# Editing an antibody against a UPF0175 family protein

The target is a bacterial UPF0175 family protein: MKTEKITFNVPEDVLASLKVGVKGLELDMRRFLALQYFKKKRLSMGKAAKLAGMNRFDFMDFLVSEGVVLFDYDESAVGEELEGVKRLGELIS

The starting antibody Fv, with heavy (HC) and light (LC) chains each numbered sequentially, is: VH: QVQLVQSGAEVKKPGSSVKVSCKASGYDFEAYSISWVRQAPGQGLEYLGIILSNNGYTNYNEKFKGRVTITADKSTSTAYMELSSLRSEDTAVYYCARTLSWGGRIDFNFSVWGQGTMVTVSS VL: DVVMTQSPLSLPVTLGQPASISCRSSQSLVRSNGNTELYWFQQRPGQSPRRLIYKASTLTSGVPDRFSGSGSGTDFTLKISRVEAEDVGVYYCMQGIQVPPTFGQGTKLEIK

In silico complex, binder last:
Amino acid sequence: MKTEKITFNVPEDVLASLKVGVKGLELDMRRFLALQYFKKKRLSMGKAAKLAGMNRFDFMDFLVSEGVVLFDYDESAVGEELEGVKRLGELIS
Amino acid sequence: QVQLVQSGAEVKKPGSSVKVSCKASGYDFEAYSISWVRQAPGQGLEYLGIILSNNGYTNYNEKFKGRVTITADKSTSTAYMELSSLRSEDTAVYYCARTLSWGGRIDFNFSVWGQGTMVTVSS
Amino acid sequence: DVVMTQSPLSLPVTLGQPASISCRSSQSLVRSNGNTELYWFQQRPGQSPRRLIYKASTLTSGVPDRFSGSGSGTDFTLKISRVEAEDVGVYYCMQGIQVPPTFGQGTKLEIK
């Protein structure tokens, strides 16, 4: 699988305040982002799980732990929020 | 797939120590925590403590604080639980189990369990 | 510590009949996000525990749908719609809302 690397600096005082270390912060960032992209229907469950660094079943457990109700999940709706934002941008511009 | 494999059964004398290993495979060891639970023969389940695999943070059940030490070796994806000053009532099966810690919280979801390690304390 | 109380402690059941296990907590298990931190585990003879249900009612992947969980607040129920021979074992509820997590005493399900 082809991958891309994202690199950026974190102020040491911010990192120290979080008390999770560099690896802990990376994990938290991936999970927060995967959760949001899944909830906003930007990513399918499978792709959000990949972003979180979890297999599909572990990601489902994670979603339930975060209060996400899975019975409403509709794979065909992935991307509709992006399409809506795109239309709004066209109207404004 | 995701597995926790524990070290074999131990027979110990009162006053000694035991160290049980728990080797993880099939997932990113640093992305989860390992919790330890024991079960005396014919009895229920009792939490001992947890280690966060990425930074070594631990929390121990107050009942066992001072006698239990939990450690992790990232390079071998292995957690260890050591119980000192053994007594006959410490005879139990000791389990490791995968739990989740993220965002400053611990989720005791116990998603995967090791096979258990019987520790027998007798004179 | 949160005390978890199960009933019955021994549950003989006729094969093919329903079974019901109750669990009561000494305080509410509901988080601010609405999740209920109540879990059910099954331990078959000679095996390690296996999670059946998490967050009171969500079935773990791979667990048969004859198992279900319900309840909220402090009163919870695990139901098996039709007991099969493979369901023999001990069932535990557990709370995950406070450290330490604590387990009920267990309910031994047997085929009579």

All structures and effects on binding here are computed estimates, and none has been tested by experiment.

## Candidate 1: HC Ala31Gly

Predicted binding places HC Ala31Gly far below the incumbent, the best design so far. In the first HC loop, alanine rests against target Leu27 and makes a backbone hydrogen bond to target Arg31. Glycine yields no reliable binding geometry, perhaps because it removes the methyl group and loosens the backbone.

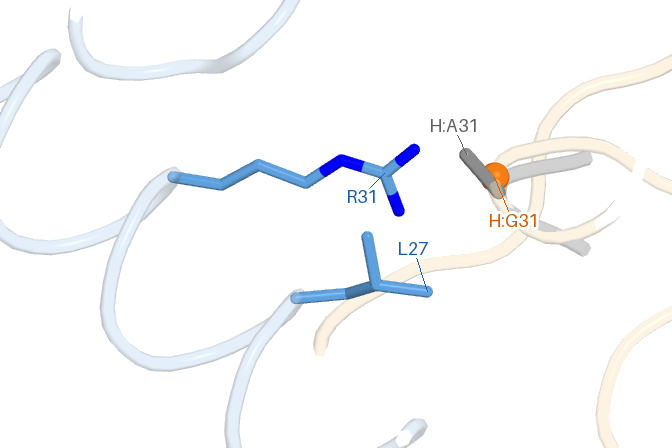
HC Ala31Gly is overlaid on the earlier pose near target Leu27 and Arg31, with the old side chain gray, the new residue orange and the target blue. In every panel, a dashed line is a polar contact in that particular model; the text goes by what most predictions agree on, which may be fewer bonds.

## Candidate 2: HC Trp102Ser

HC Trp102Ser is expected to bind far more loosely than the incumbent. This tryptophan in the third HC loop contacts target Asp28, Arg31, Phe32, Phe62 and Glu66, and hydrogen-bonds to that glutamate. Serine is probably too small to cover the patch, and the variant cannot be placed with confidence.

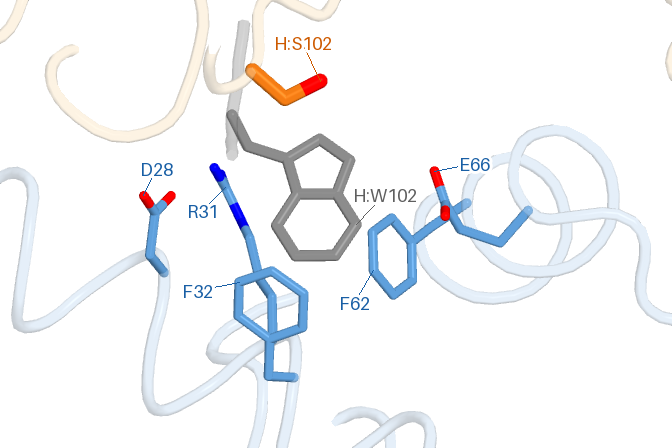
HC Trp102Ser is overlaid on the earlier pose among target Asp28, Arg31, Phe32, Phe62 and Glu66.

## Candidate 3: HC Trp102Asp + LC Tyr54Asn

Relative to the incumbent, HC Trp102Asp + LC Tyr54Asn makes the modeled interaction far weaker. Besides the tryptophan, it removes a framework tyrosine that lies against target Asp61 and Val64 and hydrogen-bonds to the former. No dependable pose emerges. The new aspartate may repel target Asp28 and Glu66, but the edits' effects cannot be separated.

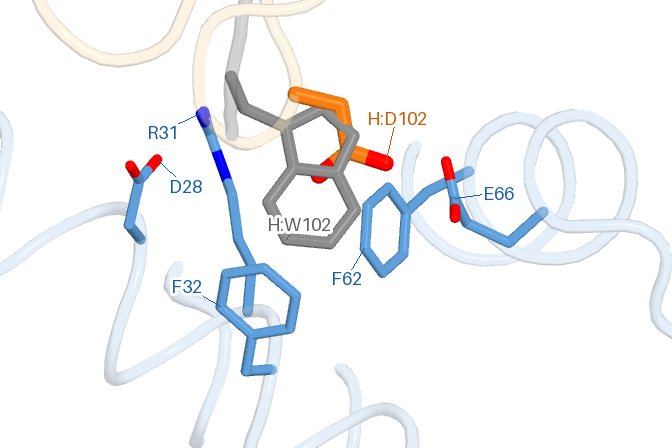
HC Trp102Asp is overlaid on the earlier pose among target Asp28, Arg31, Phe32, Phe62 and Glu66.

## Candidate 4: HC Trp102Tyr

The predicted effect of HC Trp102Tyr, judged against the incumbent, is a large reduction in binding. The tryptophan's broad contacts give way to an uncertain pose, so an aromatic ring alone seems insufficient. Tyrosine may cover too little surface, or its hydroxyl may sit badly near target Phe32 and Phe62.

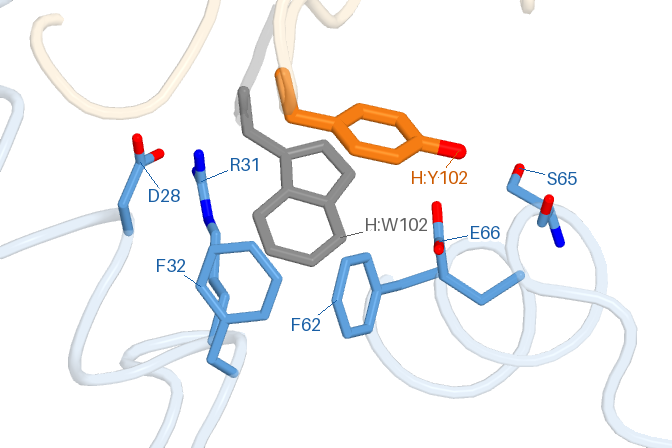
HC Trp102Tyr is overlaid on the earlier pose among target Asp28, Arg31, Phe32, Phe62, Ser65 and Glu66.

## Candidate 5: HC Ser111Asn

The prediction puts HC Ser111Asn above the incumbent, and the edit is carried forward. Both side chains only graze target Asp61, so direct contact does not explain the gain. Elsewhere, HC Leu100 settles against target Met54 while HC Glu30 eases off target Lys23. The edit may work by shifting the third HC loop toward better hydrophobic packing.

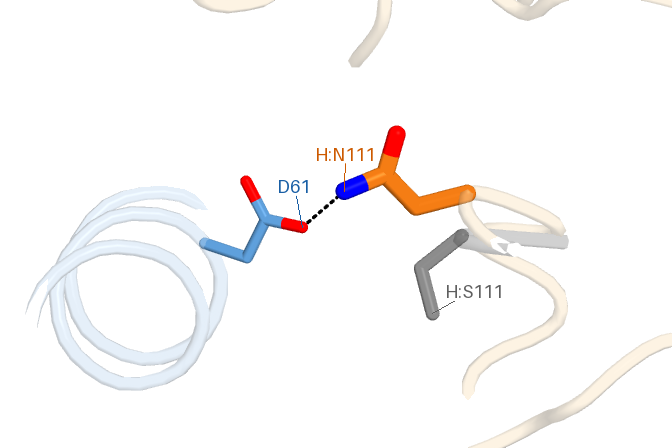
HC Ser111Asn appears beside target Asp61, with the old binder overlaid on the new pose.

## Candidate 6: HC Ala31Leu

HC Ala31Leu is predicted to be a far looser binder than the incumbent. Where alanine fits against target Leu27 and Arg31, leucine gives no trustworthy arrangement. Since glycine also fares badly, this spot appears to suit a methyl group while leaving little room for more.

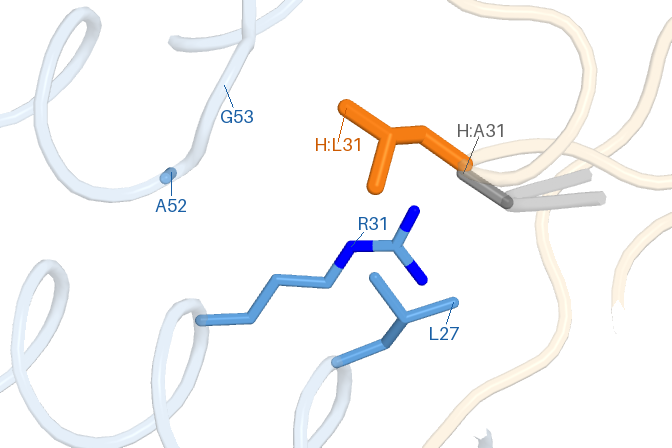
HC Ala31Leu is shown with target Leu27, Arg31, Ala52 and Gly53.

## Candidate 7: HC Glu30Gln

Compared with the incumbent, HC Glu30Gln greatly weakens the computed interaction. This first-loop glutamate only brushes target Lys23 and Leu27, yet its neutral counterpart leaves the pose unresolved. Lost attraction to the lysine could contribute, though such light contacts do not explain the size of the drop.

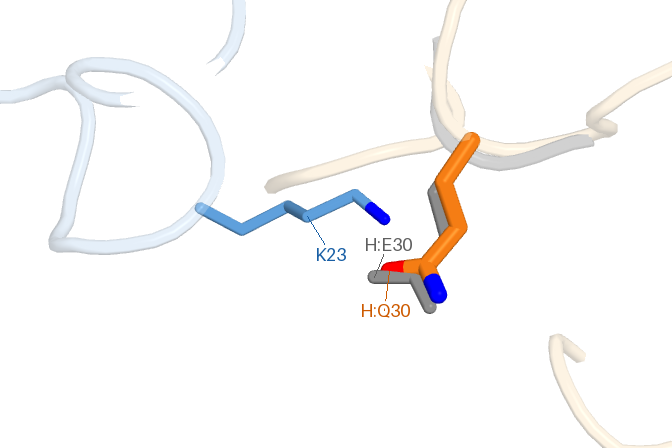
HC Glu30Gln is overlaid on the earlier pose near target Lys23.

## Candidate 8: LC Asn35Trp

Against the incumbent, the modeled effect of LC Asn35Trp is reduced binding. In the first LC loop, asparagine hydrogen-bonds to the backbone of target Val64 and Ser65. Tryptophan gives up those bonds to lean on target Gly67, and its bulky ring apparently does not repay the loss.

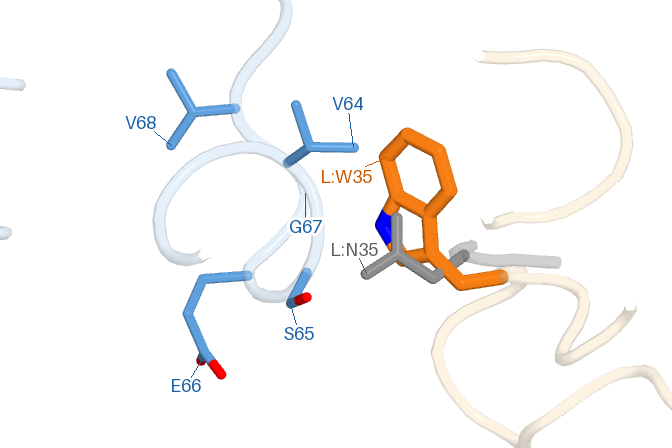
LC Asn35Trp is shown along target Val64 through Val68.

## Candidate 9: LC Lys55Trp

LC Lys55Trp falls below the incumbent in predicted binding. From the second LC loop, either side chain touches target Val64 and Ser65, so the ring finds no new partner. HC Asn55 gains a hydrogen bond to the target Val20 backbone and HC Trp102 regains packing with target Asp28, but LC Ser61 leaves target Phe57. Removing a positive charge near an acidic surface may also hurt.

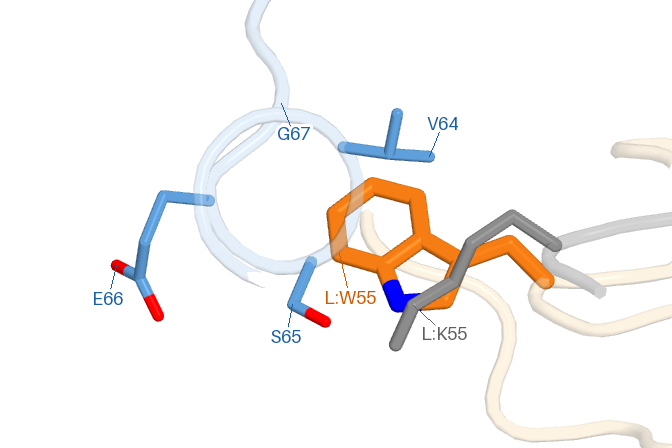
LC Lys55Trp is shown along target Val64 through Gly67.

## Candidate 10: HC Arg105Gly + HC Asn111Arg

HC Arg105Gly + HC Asn111Arg is expected to bind more loosely than the incumbent. Both edits lie in the third HC loop. The new arginine reaches target Phe57 and forms salt bridges with target Asp58 and Asp61, while the glycine forfeits a bridge to target Glu66. HC Leu100 also loses target Met54, and HC Trp102 loses packing against target Arg31 and Glu66. Together, these losses seem to outweigh the new charge pairs.

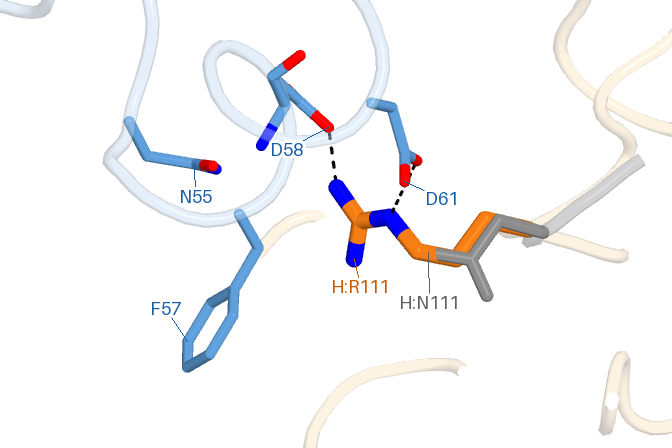
HC Asn111Arg is shown with target Asn55, Phe57, Asp58 and Asp61.

## Candidate 11: HC Trp102Phe + HC Gly103Phe

Relative to the incumbent, HC Trp102Phe + HC Gly103Phe strengthens the predicted interaction, and both edits are kept. HC Phe102 loses the hydrogen bond to target Glu66 but retains the tryptophan's packing partners and adds target Asp28. HC Phe103 preserves glycine's backbone hydrogen bond to target Asp28 while laying a ring against that residue and target Phe32. HC Ser101 also gains a backbone hydrogen bond to target Arg31.

Two adjacent nonpolar side chains may cover this helical surface better than one large ring, although neither edit can be credited alone.

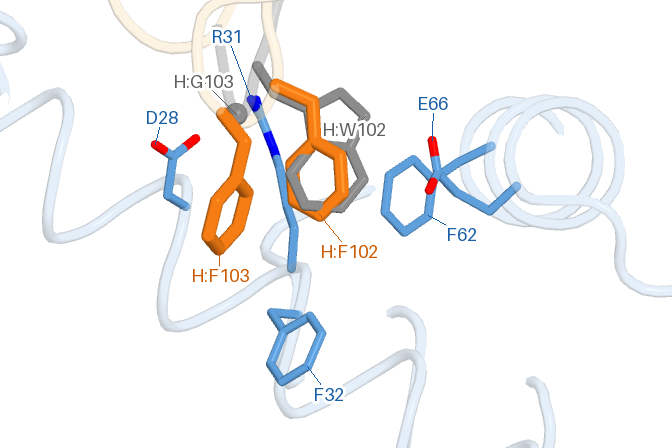
HC Trp102Phe + HC Gly103Phe is shown among target Asp28, Arg31, Phe32, Phe62 and Glu66.

## Candidate 12: HC Phe103Leu

The computed effect of HC Phe103Leu is roughly neutral, so the incumbent stays. Leucine keeps the backbone hydrogen bond and packing with target Asp28 but loses target Phe32, while HC Asn55 gains a hydrogen bond to the target Val20 backbone. A nonpolar side chain without a ring appears adequate here.

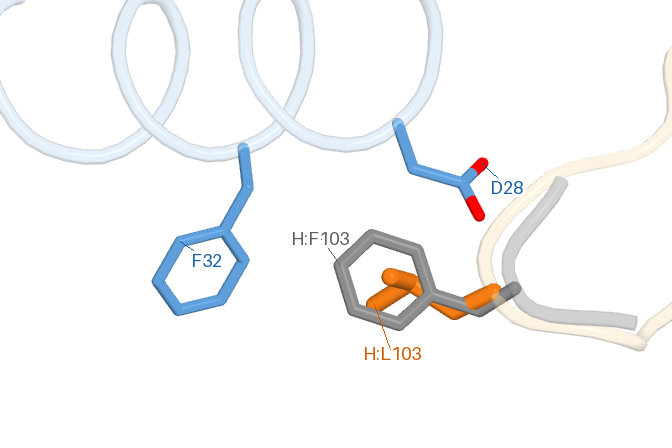
HC Phe103Leu is shown with target Asp28 and Phe32.

## Candidate 13: HC Arg98Gln

Predicted binding places HC Arg98Gln far below the incumbent. At the base of the third HC loop, arginine forms a salt bridge with target Asp58, whereas glutamine makes no lasting contact. A hydrogen bond from HC Asn111 to target Asp61, present in the incumbent, also disappears. The charge pair probably anchors this part of the loop.

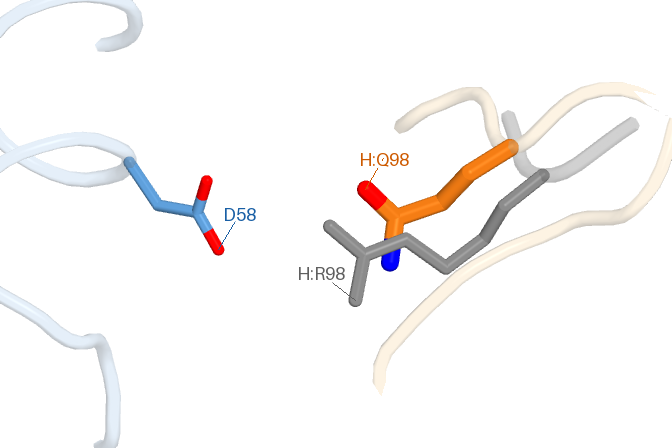
HC Arg98Gln is shown beside target Asp58.

## Candidate 14: HC Asn55Gly + HC Phe103Tyr

HC Asn55Gly + HC Phe103Tyr is modeled as a far looser binder than the incumbent. In the second HC loop, glycine removes a faint contact with target Val20. Tyrosine keeps the backbone hydrogen bond to target Asp28 and the contact with target Phe32, but no longer packs against the aspartate. From this pair alone, either edit could be responsible.

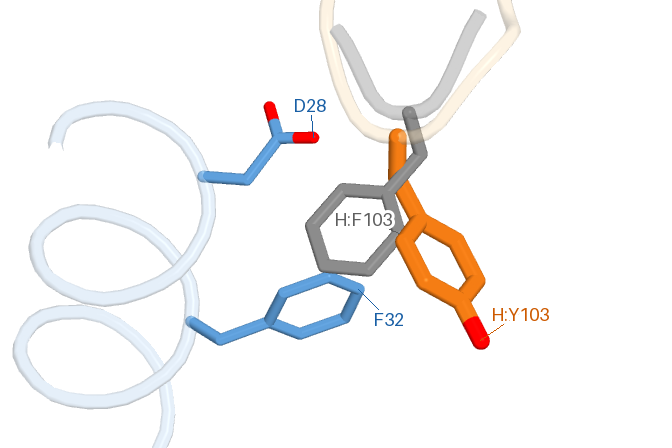
HC Phe103Tyr is shown with target Asp28 and Phe32.

## Candidate 15: HC Phe103Tyr

On its own, HC Phe103Tyr makes the predicted interaction far weaker than the incumbent's. Packing against target Asp28 again disappears while the backbone bond and target Phe32 contact survive, so the added hydroxyl is enough for a large drop. Leucine keeps the opposite packing partner and is tolerated, suggesting that a close fit against target Asp28 matters more.

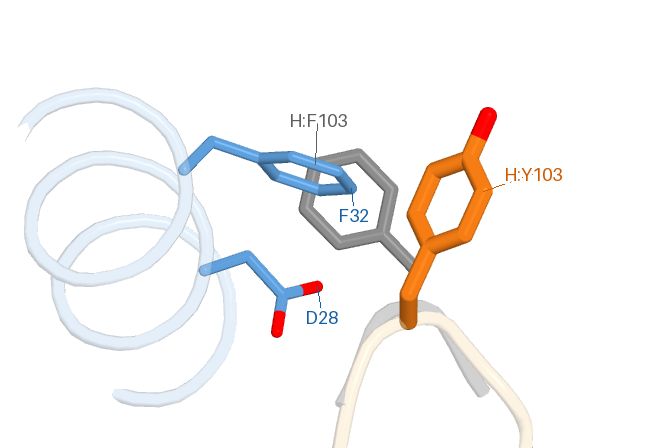
The single edit HC Phe103Tyr is shown beside target Asp28 and Phe32.

## Candidate 16: LC Asn35Ile

Judged against the incumbent, LC Asn35Ile improves predicted binding and is carried forward. Isoleucine trades a hydrogen bond to the target Ser65 backbone for contact with target Gly67. LC Arg31 now bonds to that serine's backbone instead, while HC Asn111 loses its bond to target Asp61. Tryptophan reaches the same glycine yet fares worse, so isoleucine's advantage may lie in its smaller size and the replacement hydrogen bond.

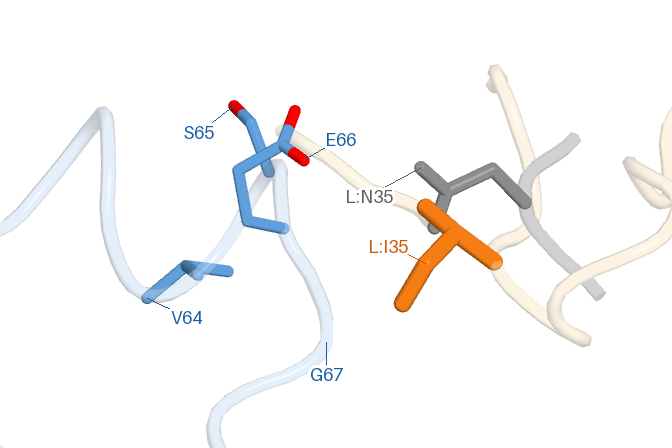
LC Asn35Ile is shown along target Val64 through Gly67.

## Candidate 17: LC Val99Ser

The prediction puts LC Val99Ser about level with the incumbent, and it is not kept. Neither residue makes sustained contact with the target from this position in the third LC loop, which probably explains why the change in polarity matters little.

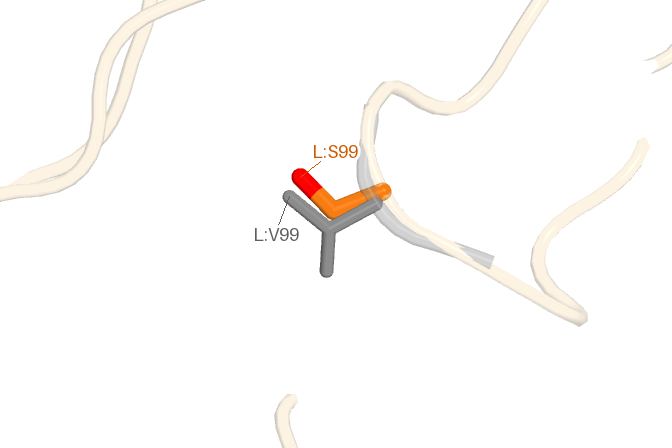
LC Val99Ser is shown with no target residue close enough to draw.

## Candidate 18: HC Ser101Thr

HC Ser101Thr is expected to bind about as tightly as the incumbent, which stays. Both residues hydrogen-bond to target Arg31 through the backbone of the third HC loop, an interaction that threonine's extra methyl group seems to leave undisturbed.

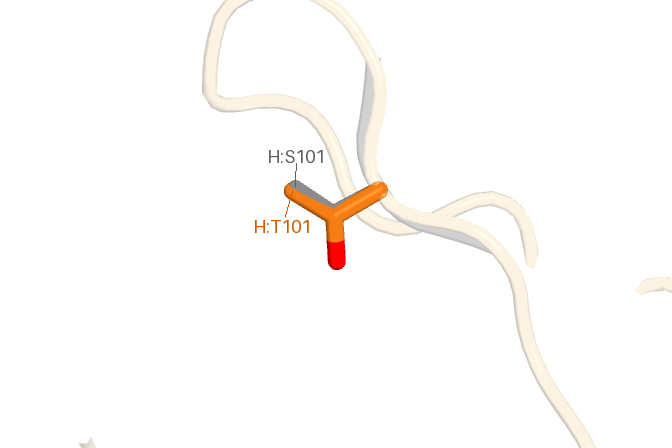
HC Ser101Thr is shown in close-up with no target residue drawn.

## The final design and what the target favors

The best design overall is candidate 16: VH: QVQLVQSGAEVKKPGSSVKVSCKASGYDFEAYSISWVRQAPGQGLEYLGIILSNNGYTNYNEKFKGRVTITADKSTSTAYMELSSLRSEDTAVYYCARTLSFFGRIDFNFNVWGQGTMVTVSS VL: DVVMTQSPLSLPVTLGQPASISCRSSQSLVRSNGITELYWFQQRPGQSPRRLIYKASTLTSGVPDRFSGSGSGTDFTLKISRVEAEDVGVYYCMQGIQVPPTFGQGTKLEIK

It carries HC Trp102Phe + HC Gly103Phe + HC Ser111Asn + LC Asn35Ile. Its predicted binding is far better than the starting design's, with moderate confidence in the modeled interface.

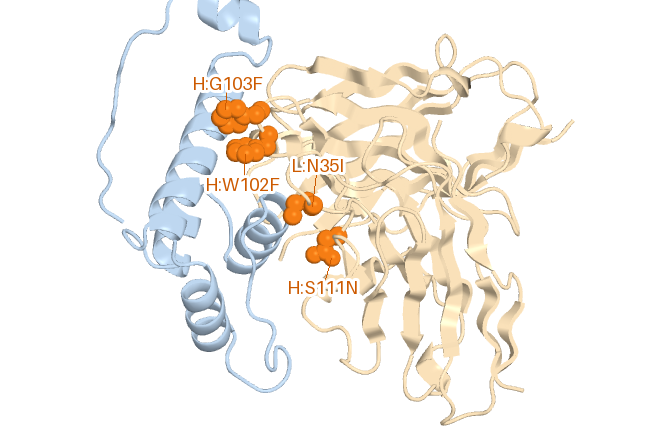
The final complex shows the target in pale blue and the binder in pale orange, with side chains that differ from the start as orange spheres.

The predictions favor nonpolar side chains at HC 102 and 103, covering the patch around target Asp28, Arg31, Phe32 and Phe62. Paired phenylalanines suit it, and leucine serves about equally well at HC 103. Around this core, they favor positive HC Arg98 opposite target Asp58, small HC Ala31 against target Leu27, and negative HC Glu30 near target Lys23. Isoleucine suits LC 35 beside target Gly67, and asparagine helps at HC 111, perhaps indirectly.

They disfavor tyrosine at HC 102 or 103 in the settings tried, serine at HC 102, shrinking or enlarging HC Ala31, neutralizing HC Glu30 or HC Arg98, and tryptophan at LC 35 or 55. HC Arg105 and LC Tyr54 also look worth preserving, though the evidence for each comes only from paired edits.